The target is a CinA family protein from Acholeplasma, possibly a single domain of it. The binding site combines helices from both ends of its chain with neighbouring strands and loops.

Target sequence: MKNIVEILIEKKLTLSCAESITGGNLIGTLIKIPNASLVIKESFVVYSDEAKHEILNIPLEVIEKNGVVSREVARFMAKNLHEKTHADIAISTTGYASGNFPHHAYVGIYYQGEIFLYHKDFNENQSREQNIEELVQYIITLLPEIIV

The binder is a nanobody with this starting sequence: QVQLVESGGGLVQAGDSLRLSCAASGRTSSGRTTGWFRQALGKEREFVAVILAINDNTYYTDSVKGRFTISRDNAKNTVYLQMNSLKPEDTAVYYCARLRRGGDPLSRDPSAYAYWGQGTQVTVSS

Here is the predicted structure of the unmutated complex.
Amino acid sequence: MKNIVEILIEKKLTLSCAESITGGNLIGTLIKIPNASLVIKESFVVYSDEAKHEILNIPLEVIEKNGVVSREVARFMAKNLHEKTHADIAISTTGYASGNFPHHAYVGIYYQGEIFLYHKDFNENQSREQNIEELVQYIITLLPEIIV
Amino acid sequence: QVQLVESGGGLVQAGDSLRLSCAASGRTSSGRTTGWFRQALGKEREFVAVILAINDNTYYTDSVKGRFTISRDNAKNTVYLQMNSLKPEDTAVYYCARLRRGGDPLSRDPSAYAYWGQGTQVTVSS
Repeated sequence: MKNIVEILIEKKLTLSCAESITGGNLIGTLIKIPNASLVIKESFVVYSDEAKHEILNIPLEVIEKNGVVSREVARFMAKNLHEKTHADIAISTTGYASGNFPHHAYVGIYYQGEIFLYHKDFNENQSREQNIEELVQYIITLLPEIIV
Repeated sequence: QVQLVESGGGLVQAGDSLRLSCAASGRTSSGRTTGWFRQALGKEREFVAVILAINDNTYYTDSVKGRFTISRDNAKNTVYLQMNSLKPEDTAVYYCARLRRGGDPLSRDPSAYAYWGQGTQVTVSS
């Protein structure tokens, strides 16, 4: 049974993350797997609207029109992350893990000119920490379905 | 480019067992996320079970947990659904399906699946 890092090495693929809701926990989980440095490129924690604009060049108009937690912002984050890093796989996360908003997230994954978009609702009975961890694990299940 | 063929359906009595097979043909069909769905007369096609590509994790709809087991033999490019303790409510046409590239493997929506078999009828009499 091969883990995700072994698959990326075998296929000679590089990966970058632009993390909002996950706050670095996605890349932090991946780097615990041996040999991750062979596949991981630079990643960014873009934990504010300004960070998304300044670091990833996401137009403020897109954020204002769609909301910062939206399918379209996730799409722009993944696309622009790929353009910035040239990683083969570029992953974006944006969402609400707690608070008075619906608890949910959008995930964007760029691969080979295509951007795959996902939406995940969280169980209202789970803590902020549980939602973030569940999202990280969910994203890890998506990667094999895209790259194979 | 992939063909899926179900087999193993039939008429049985409540309490009996059946094993369905989903044979995949094509050069790159081994080890992919594969699901079973069923459609009873007059109802929507519903999720039954799925086996994931990378680690063979399995998930089931609540009504079949403990009774049905999905498994796979990669050497034969075949996914199985072992159905035990069958009930009249399990009567349906059973379809196997392959997840769309980039599909959500935890989605239970048929729209996440790109390739479908023709189906095999399972009828459970009381």

Residues are numbered sequentially along each chain, not by an antibody scheme. All structures and outcomes here are computed rather than measured, and real binding may differ.

The first trial makes T33N in the binder's CDR1 loop, where threonine hydrogen-bonds to target E145. Does predicted binding go up, go down, or stay flat? Down. Asparagine still bonds to E145, but binder P105 shifts from target T141 and E145 to L142, and binder I54 leaves target I7. The longer side chain may keep its bond at the cost of the surrounding fit.

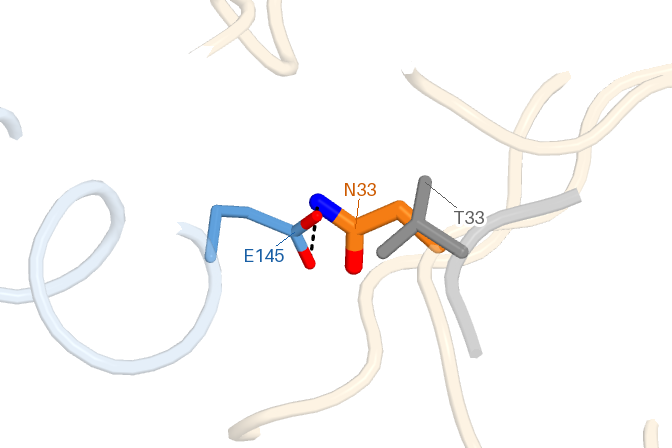
T33N beside target E145, with the old side chain gray, the new one orange and the target blue. These views use one predicted model apiece and draw its polar contacts as dashes; the text follows the consensus of the predictions, so the two can differ.

In CDR2, I54R replaces an isoleucine resting against target I7 and P144. Is this variant a poorer binder than the starting design? No, it is predicted to be about equivalent, and it is not kept. Arginine retains both contacts and hydrogen-bonds to the backbone of target K2, a gain perhaps offset by the cost of immobilizing a flexible, charged side chain.

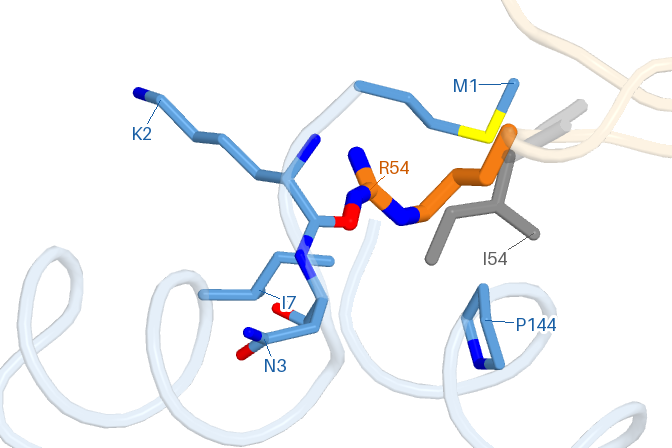
I54R with target K2, I7 and P144.

D104E lengthens a CDR3 aspartate that lies against target Y118 and Y138 and hydrogen-bonds to the latter. Does the variant bind more tightly? No, predicted binding is weaker. Glutamate holds Y138 but loses Y118, while contacts shift around binder I54 and P105. The shorter acid seems better sized to meet both tyrosines.

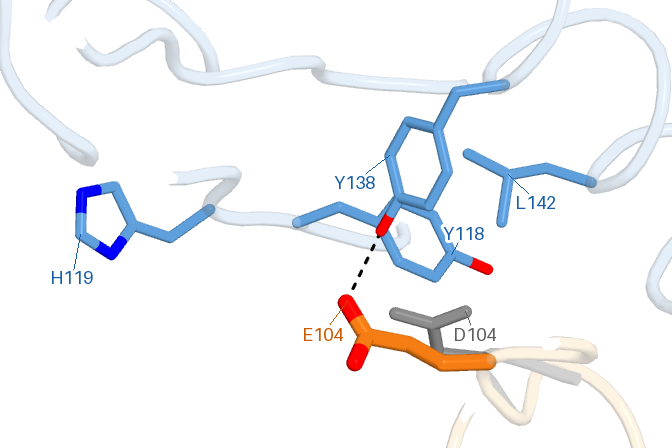
D104E with target Y118, Y138 and L142.

T33L, G103L and L106I come together. Binder T33 bonds to target E145, G103 grazes target Y118 and E145, and L106 brushes target Y138. Is this bad news for binding? Yes, very bad in the prediction, which finds no reliable binding position. Leucine cannot make threonine's side-chain hydrogen bond, but no single substitution can be blamed.

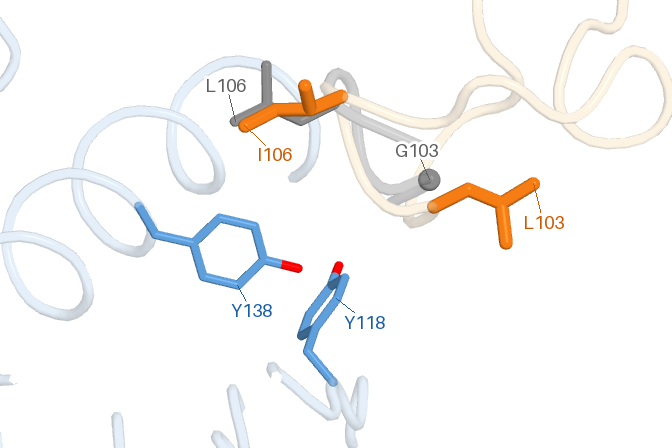
G103L and L106I with target Y118 and Y138.

P105D puts an acid in place of the binder proline that sits against target T141 and E145. Does the variant bind less or more avidly? Far less avidly, the model predicts, and its placement becomes uncertain. A negative charge beside E145 is probably repelled, and the loop may also miss proline's rigidity.

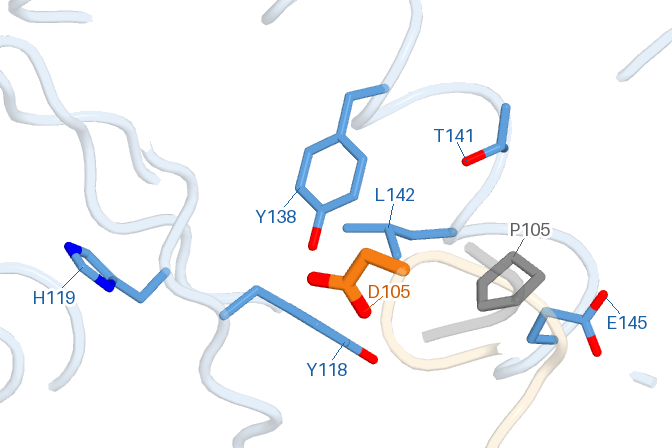
P105D overlaid on the earlier pose, with target T141, L142 and E145.

R101V, G103D and D104Y all alter CDR3. R101 forms a salt bridge with target E114 and bonds to the backbone of target I146, G103 makes only glancing contact, and D104 engages target Y118 and Y138. Is predicted binding up, down, or flat? Sharply down, with no dependable pose. Losing the salt bridge while adding an acid near target E145 could contribute, though the effects cannot be separated.

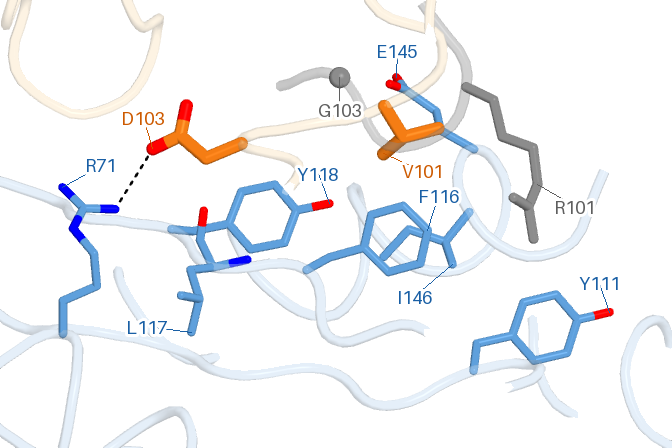
R101V and G103D with target Y118, E145 and I146.

T33Y, L99I and G102P change binder residues that meet target E145: T33 by a hydrogen bond, L99 by packing, and G102 backbone to backbone. The G102 backbone also bonds to target Y118. Is this a poorer binder? Yes, it is predicted to be far poorer, and cannot be placed with confidence. Proline has no backbone hydrogen to donate and tyrosine may crowd the site, but the cause remains open.

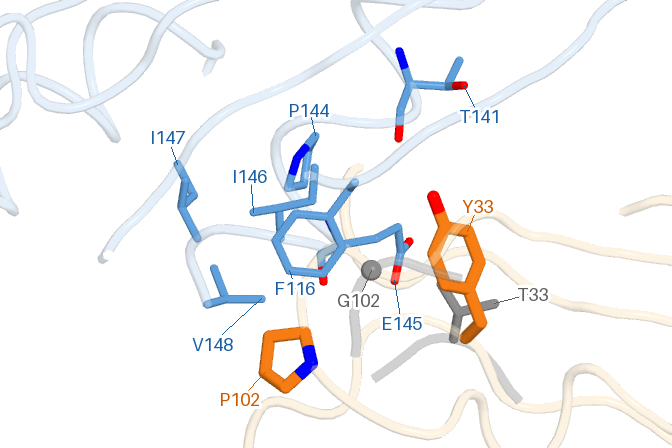
G102P and T33Y overlaid on the earlier pose, with target F116, P144 and E145.

R32Q, G102L and G103E replace the binder arginine lying against target V148, the backbone-bonded glycine, and its lightly touching neighbour. Does this variant bind more tightly? No, modelled binding is much weaker, with no settled arrangement. Side chains on both glycines might distort the loop, although the lost arginine could matter too.

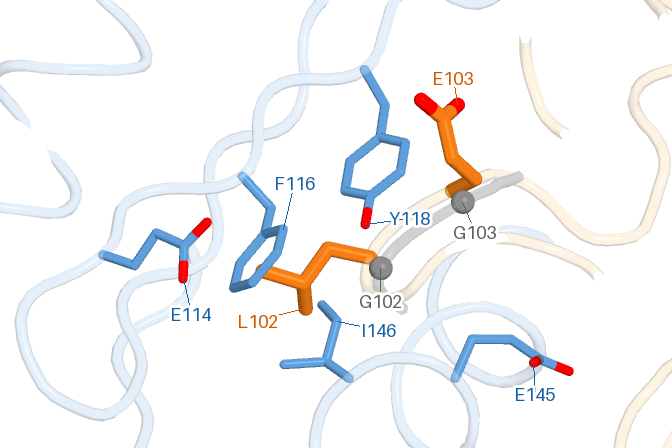
G102L and G103E overlaid on the earlier pose, with target E114, Y118 and E145.

G103Q changes only the binder glycine that skims target Y118 and E145. Is that bad news for binding? Neither good nor bad, by prediction, so glycine stays. Glutamine scarcely reaches the same residues, and binder I54 trades target I7 for I4. This position can apparently accept a flexible side chain without profiting from it.

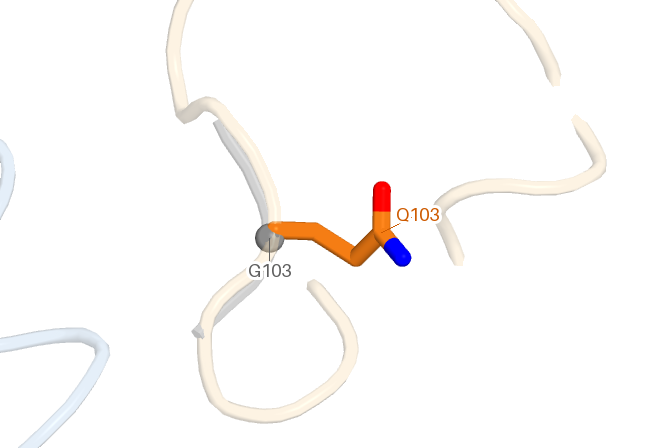
G103Q in close-up.

D104G removes the binder side chain that meets target Y118 and Y138. Does the variant bind less or more avidly? Much less avidly in the computation, which yields no trustworthy pose. Glycine gives up the side-chain contacts and probably loosens the loop. Together with D104E, this suggests that aspartate's particular reach matters.

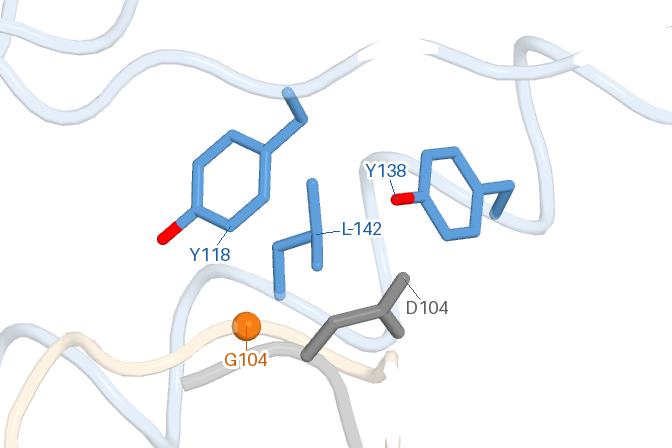
D104G overlaid on the earlier pose, with target Y118, Y138 and L142.

Still on the starting design, T33S trims a methyl group from the threonine bonded to target E145. Does predicted binding go up, go down, or stay flat? Up, making this the best design so far. Serine keeps the bond and adds another to E145 through its backbone. Binder R32 now bonds to the backbones of target E145 and V148, although binder I54 and P105 lose target I7 and T141, respectively. The smaller residue may let CDR1 settle closer.

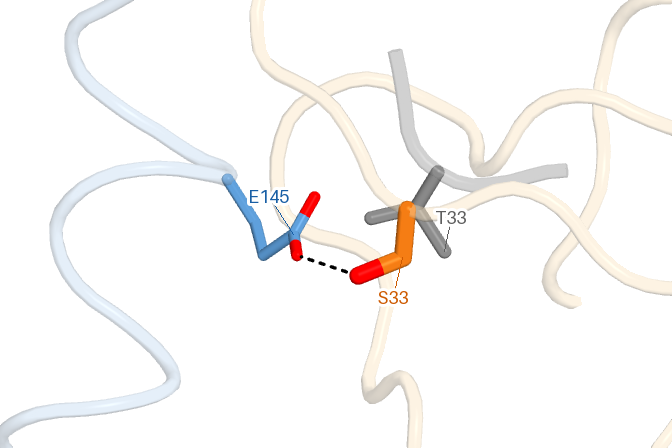
T33S beside target E145.

With S33 carried forward, I54F replaces an isoleucine that now touches target I4 and P144. Is the variant a poorer binder than the best design so far? No, it is predicted to be better, and F54 is kept. The ring retains those contacts and reaches target N3, I7 and I140, while binder D104 gains target L142. A broad nonpolar ring seems to cover this largely hydrophobic patch better than isoleucine or arginine does.

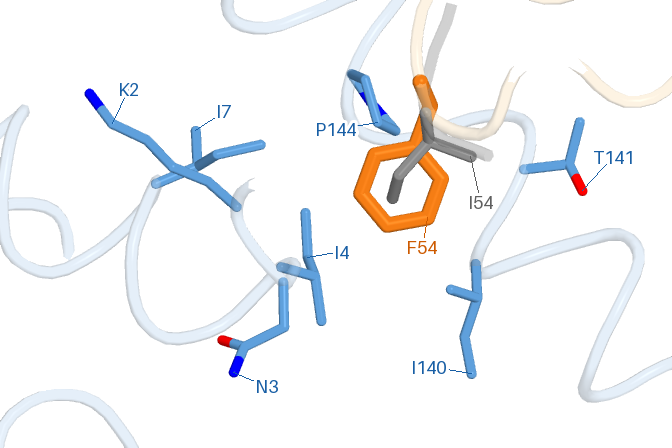
I54F with target N3, I4, I7, I140 and P144.

L99Y exchanges the binder leucine resting on target E145 for tyrosine. Does it bind more tightly? No, binding is expected to be far weaker. Tyrosine adds a hydrogen bond to E145, but binder R32 and G102 lose theirs to that residue's backbone, and D104 leaves target L142. The ring probably displaces interactions worth more than the one it brings.

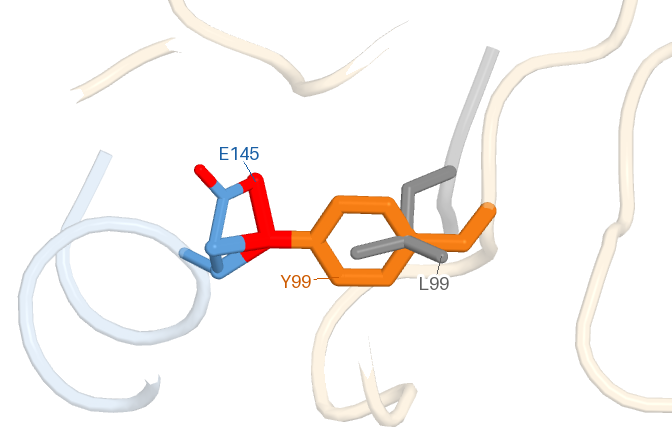
L99Y beside target E145.

D56G removes a CDR2 side chain that touches target M1. Is this bad news for binding? No, the prediction is about unchanged, and the substitution is set aside. Glycine makes no lasting contact, which suggests that touching the tip of the target's chain contributes little.

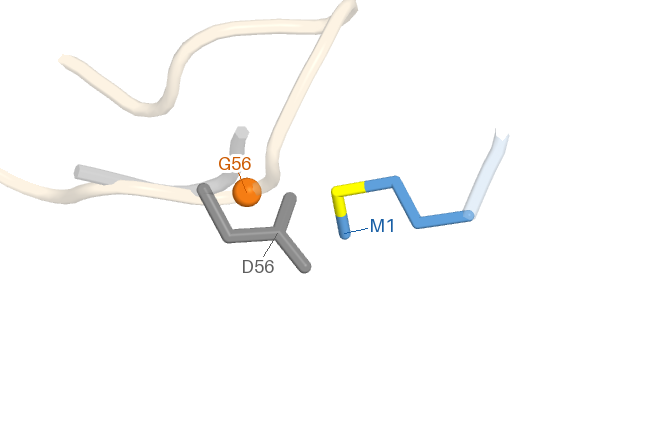
D56G beside target M1.

G103Y puts a ring on the binder glycine that now grazes target L142 and E145. Does the variant bind less or more avidly? Far less avidly, as modelled. Tyrosine only brushes target Y118 and E145, and binder S33 loses its backbone bond to E145. Since glutamine is tolerated in the starting design, rigid bulk may be the trouble, but the contacts hardly explain so large a drop.

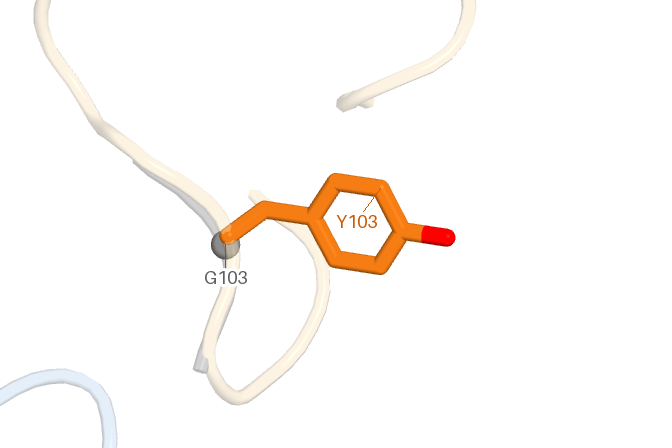
G103Y in close-up.

D56G, P105F and R108P are tried together. Binder D56 touches target M1, P105 rests on target E145, and R108 has no persistent contact. Is predicted binding up, down, or flat? Up, and all three are carried forward. F105 lies against target Y138, T141 and L142, while G56 and P108 make no steady contact. The gain comes despite the loss of the backbone-mediated bonds from binder R32 and S33 to E145, and of D104's contact with L142. Aromatic packing along the helix is a plausible reason, and D56G alone is neutral, but the effect of P105F cannot be separated from that of R108P.

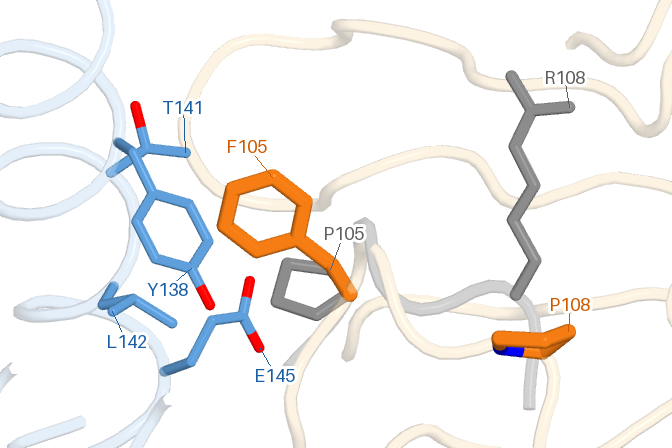
P105F and R108P with target Y138, T141, L142 and E145.

F54L, L99V and L106V each shrink a hydrophobic binder residue. F54 covers target N3, I4, I7 and P144, L99 meets target E145, and L106 now leans on target Y138. Is this a poorer binder than the best design so far? Yes, far poorer by prediction, with no convincing pose. Reduced packing is a likely cause, though this trial cannot say where.

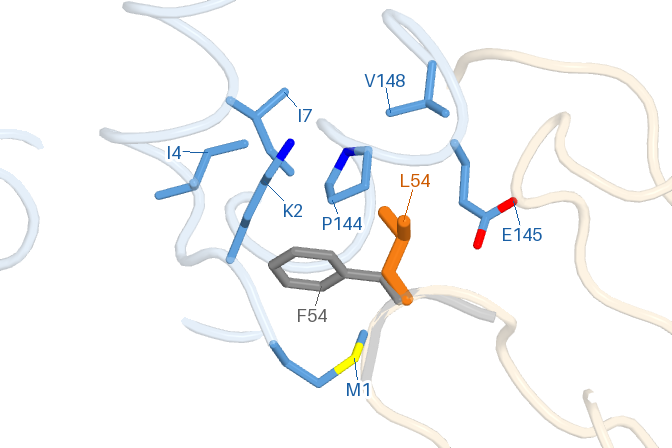
F54L overlaid on the earlier pose, with target I4, I7 and P144.

L106V alone shortens the binder leucine against target Y138. Does this variant bind more tightly? No, predicted binding is much weaker, and the binder again lacks a reliable position. Valine, shorter and branched nearer the backbone, may miss the tyrosine or strain the loop. This substitution could account for the preceding result, without showing that F54L or L99V is harmless.

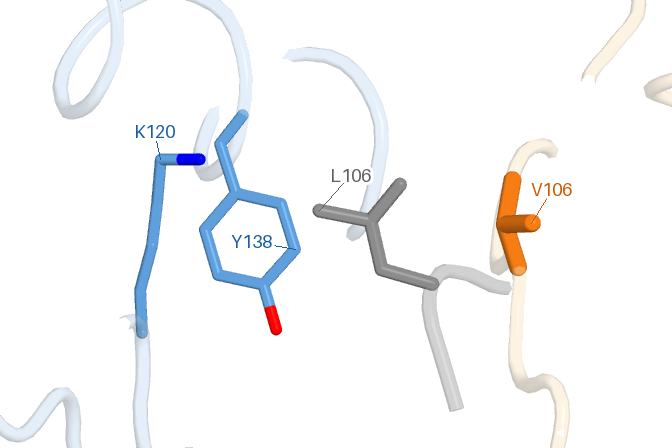
L106V overlaid on the earlier pose, with target K120 and Y138.

The best design overall carries T33S, I54F, D56G, P105F and R108P. It is predicted to bind far better than the starting design, with a confidently modelled interface.

Final sequence: QVQLVESGGGLVQAGDSLRLSCAASGRTSSGRSTGWFRQALGKEREFVAVILAFNGNTYYTDSVKGRFTISRDNAKNTVYLQMNSLKPEDTAVYYCARLRRGGDFLSPDPSAYAYWGQGTQVTVSS

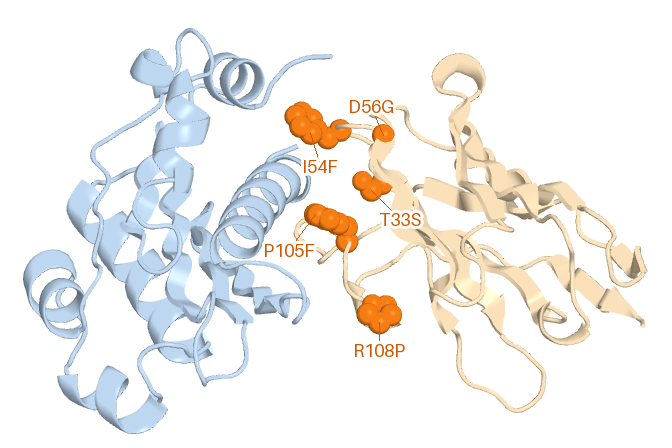
The final complex, with the target pale blue, the binder pale orange and the side chains that differ from the start as orange spheres.

The predictions favor a binder that fits closely around target E145, with a small hydrogen-bonding serine at 33, leucine at 99, and a glycine at 102 whose backbone bonds to both E145 and target Y118. Polar contacts surround this centre: binder R101 pairs with target E114 and the backbone of I146, binder R32 reaches the backbone of target V148, and a short aspartate at 104 meets target Y118 and Y138. For packing, they favor an aromatic ring at 54 over target I4, I7 and P144, and leucine at 106 against Y138. Phenylalanine at 105 appears to suit target Y138, T141 and L142, although it is tested only in combination.

The predictions argue against an acid at 105, tyrosine at 99 or 103, asparagine at 33, valine at 106, and lengthening or removing the side chain at 104. They also favor overall fit above any added hydrogen bond, since the new bonds from arginine at 54 and tyrosine at 99 bring no improvement.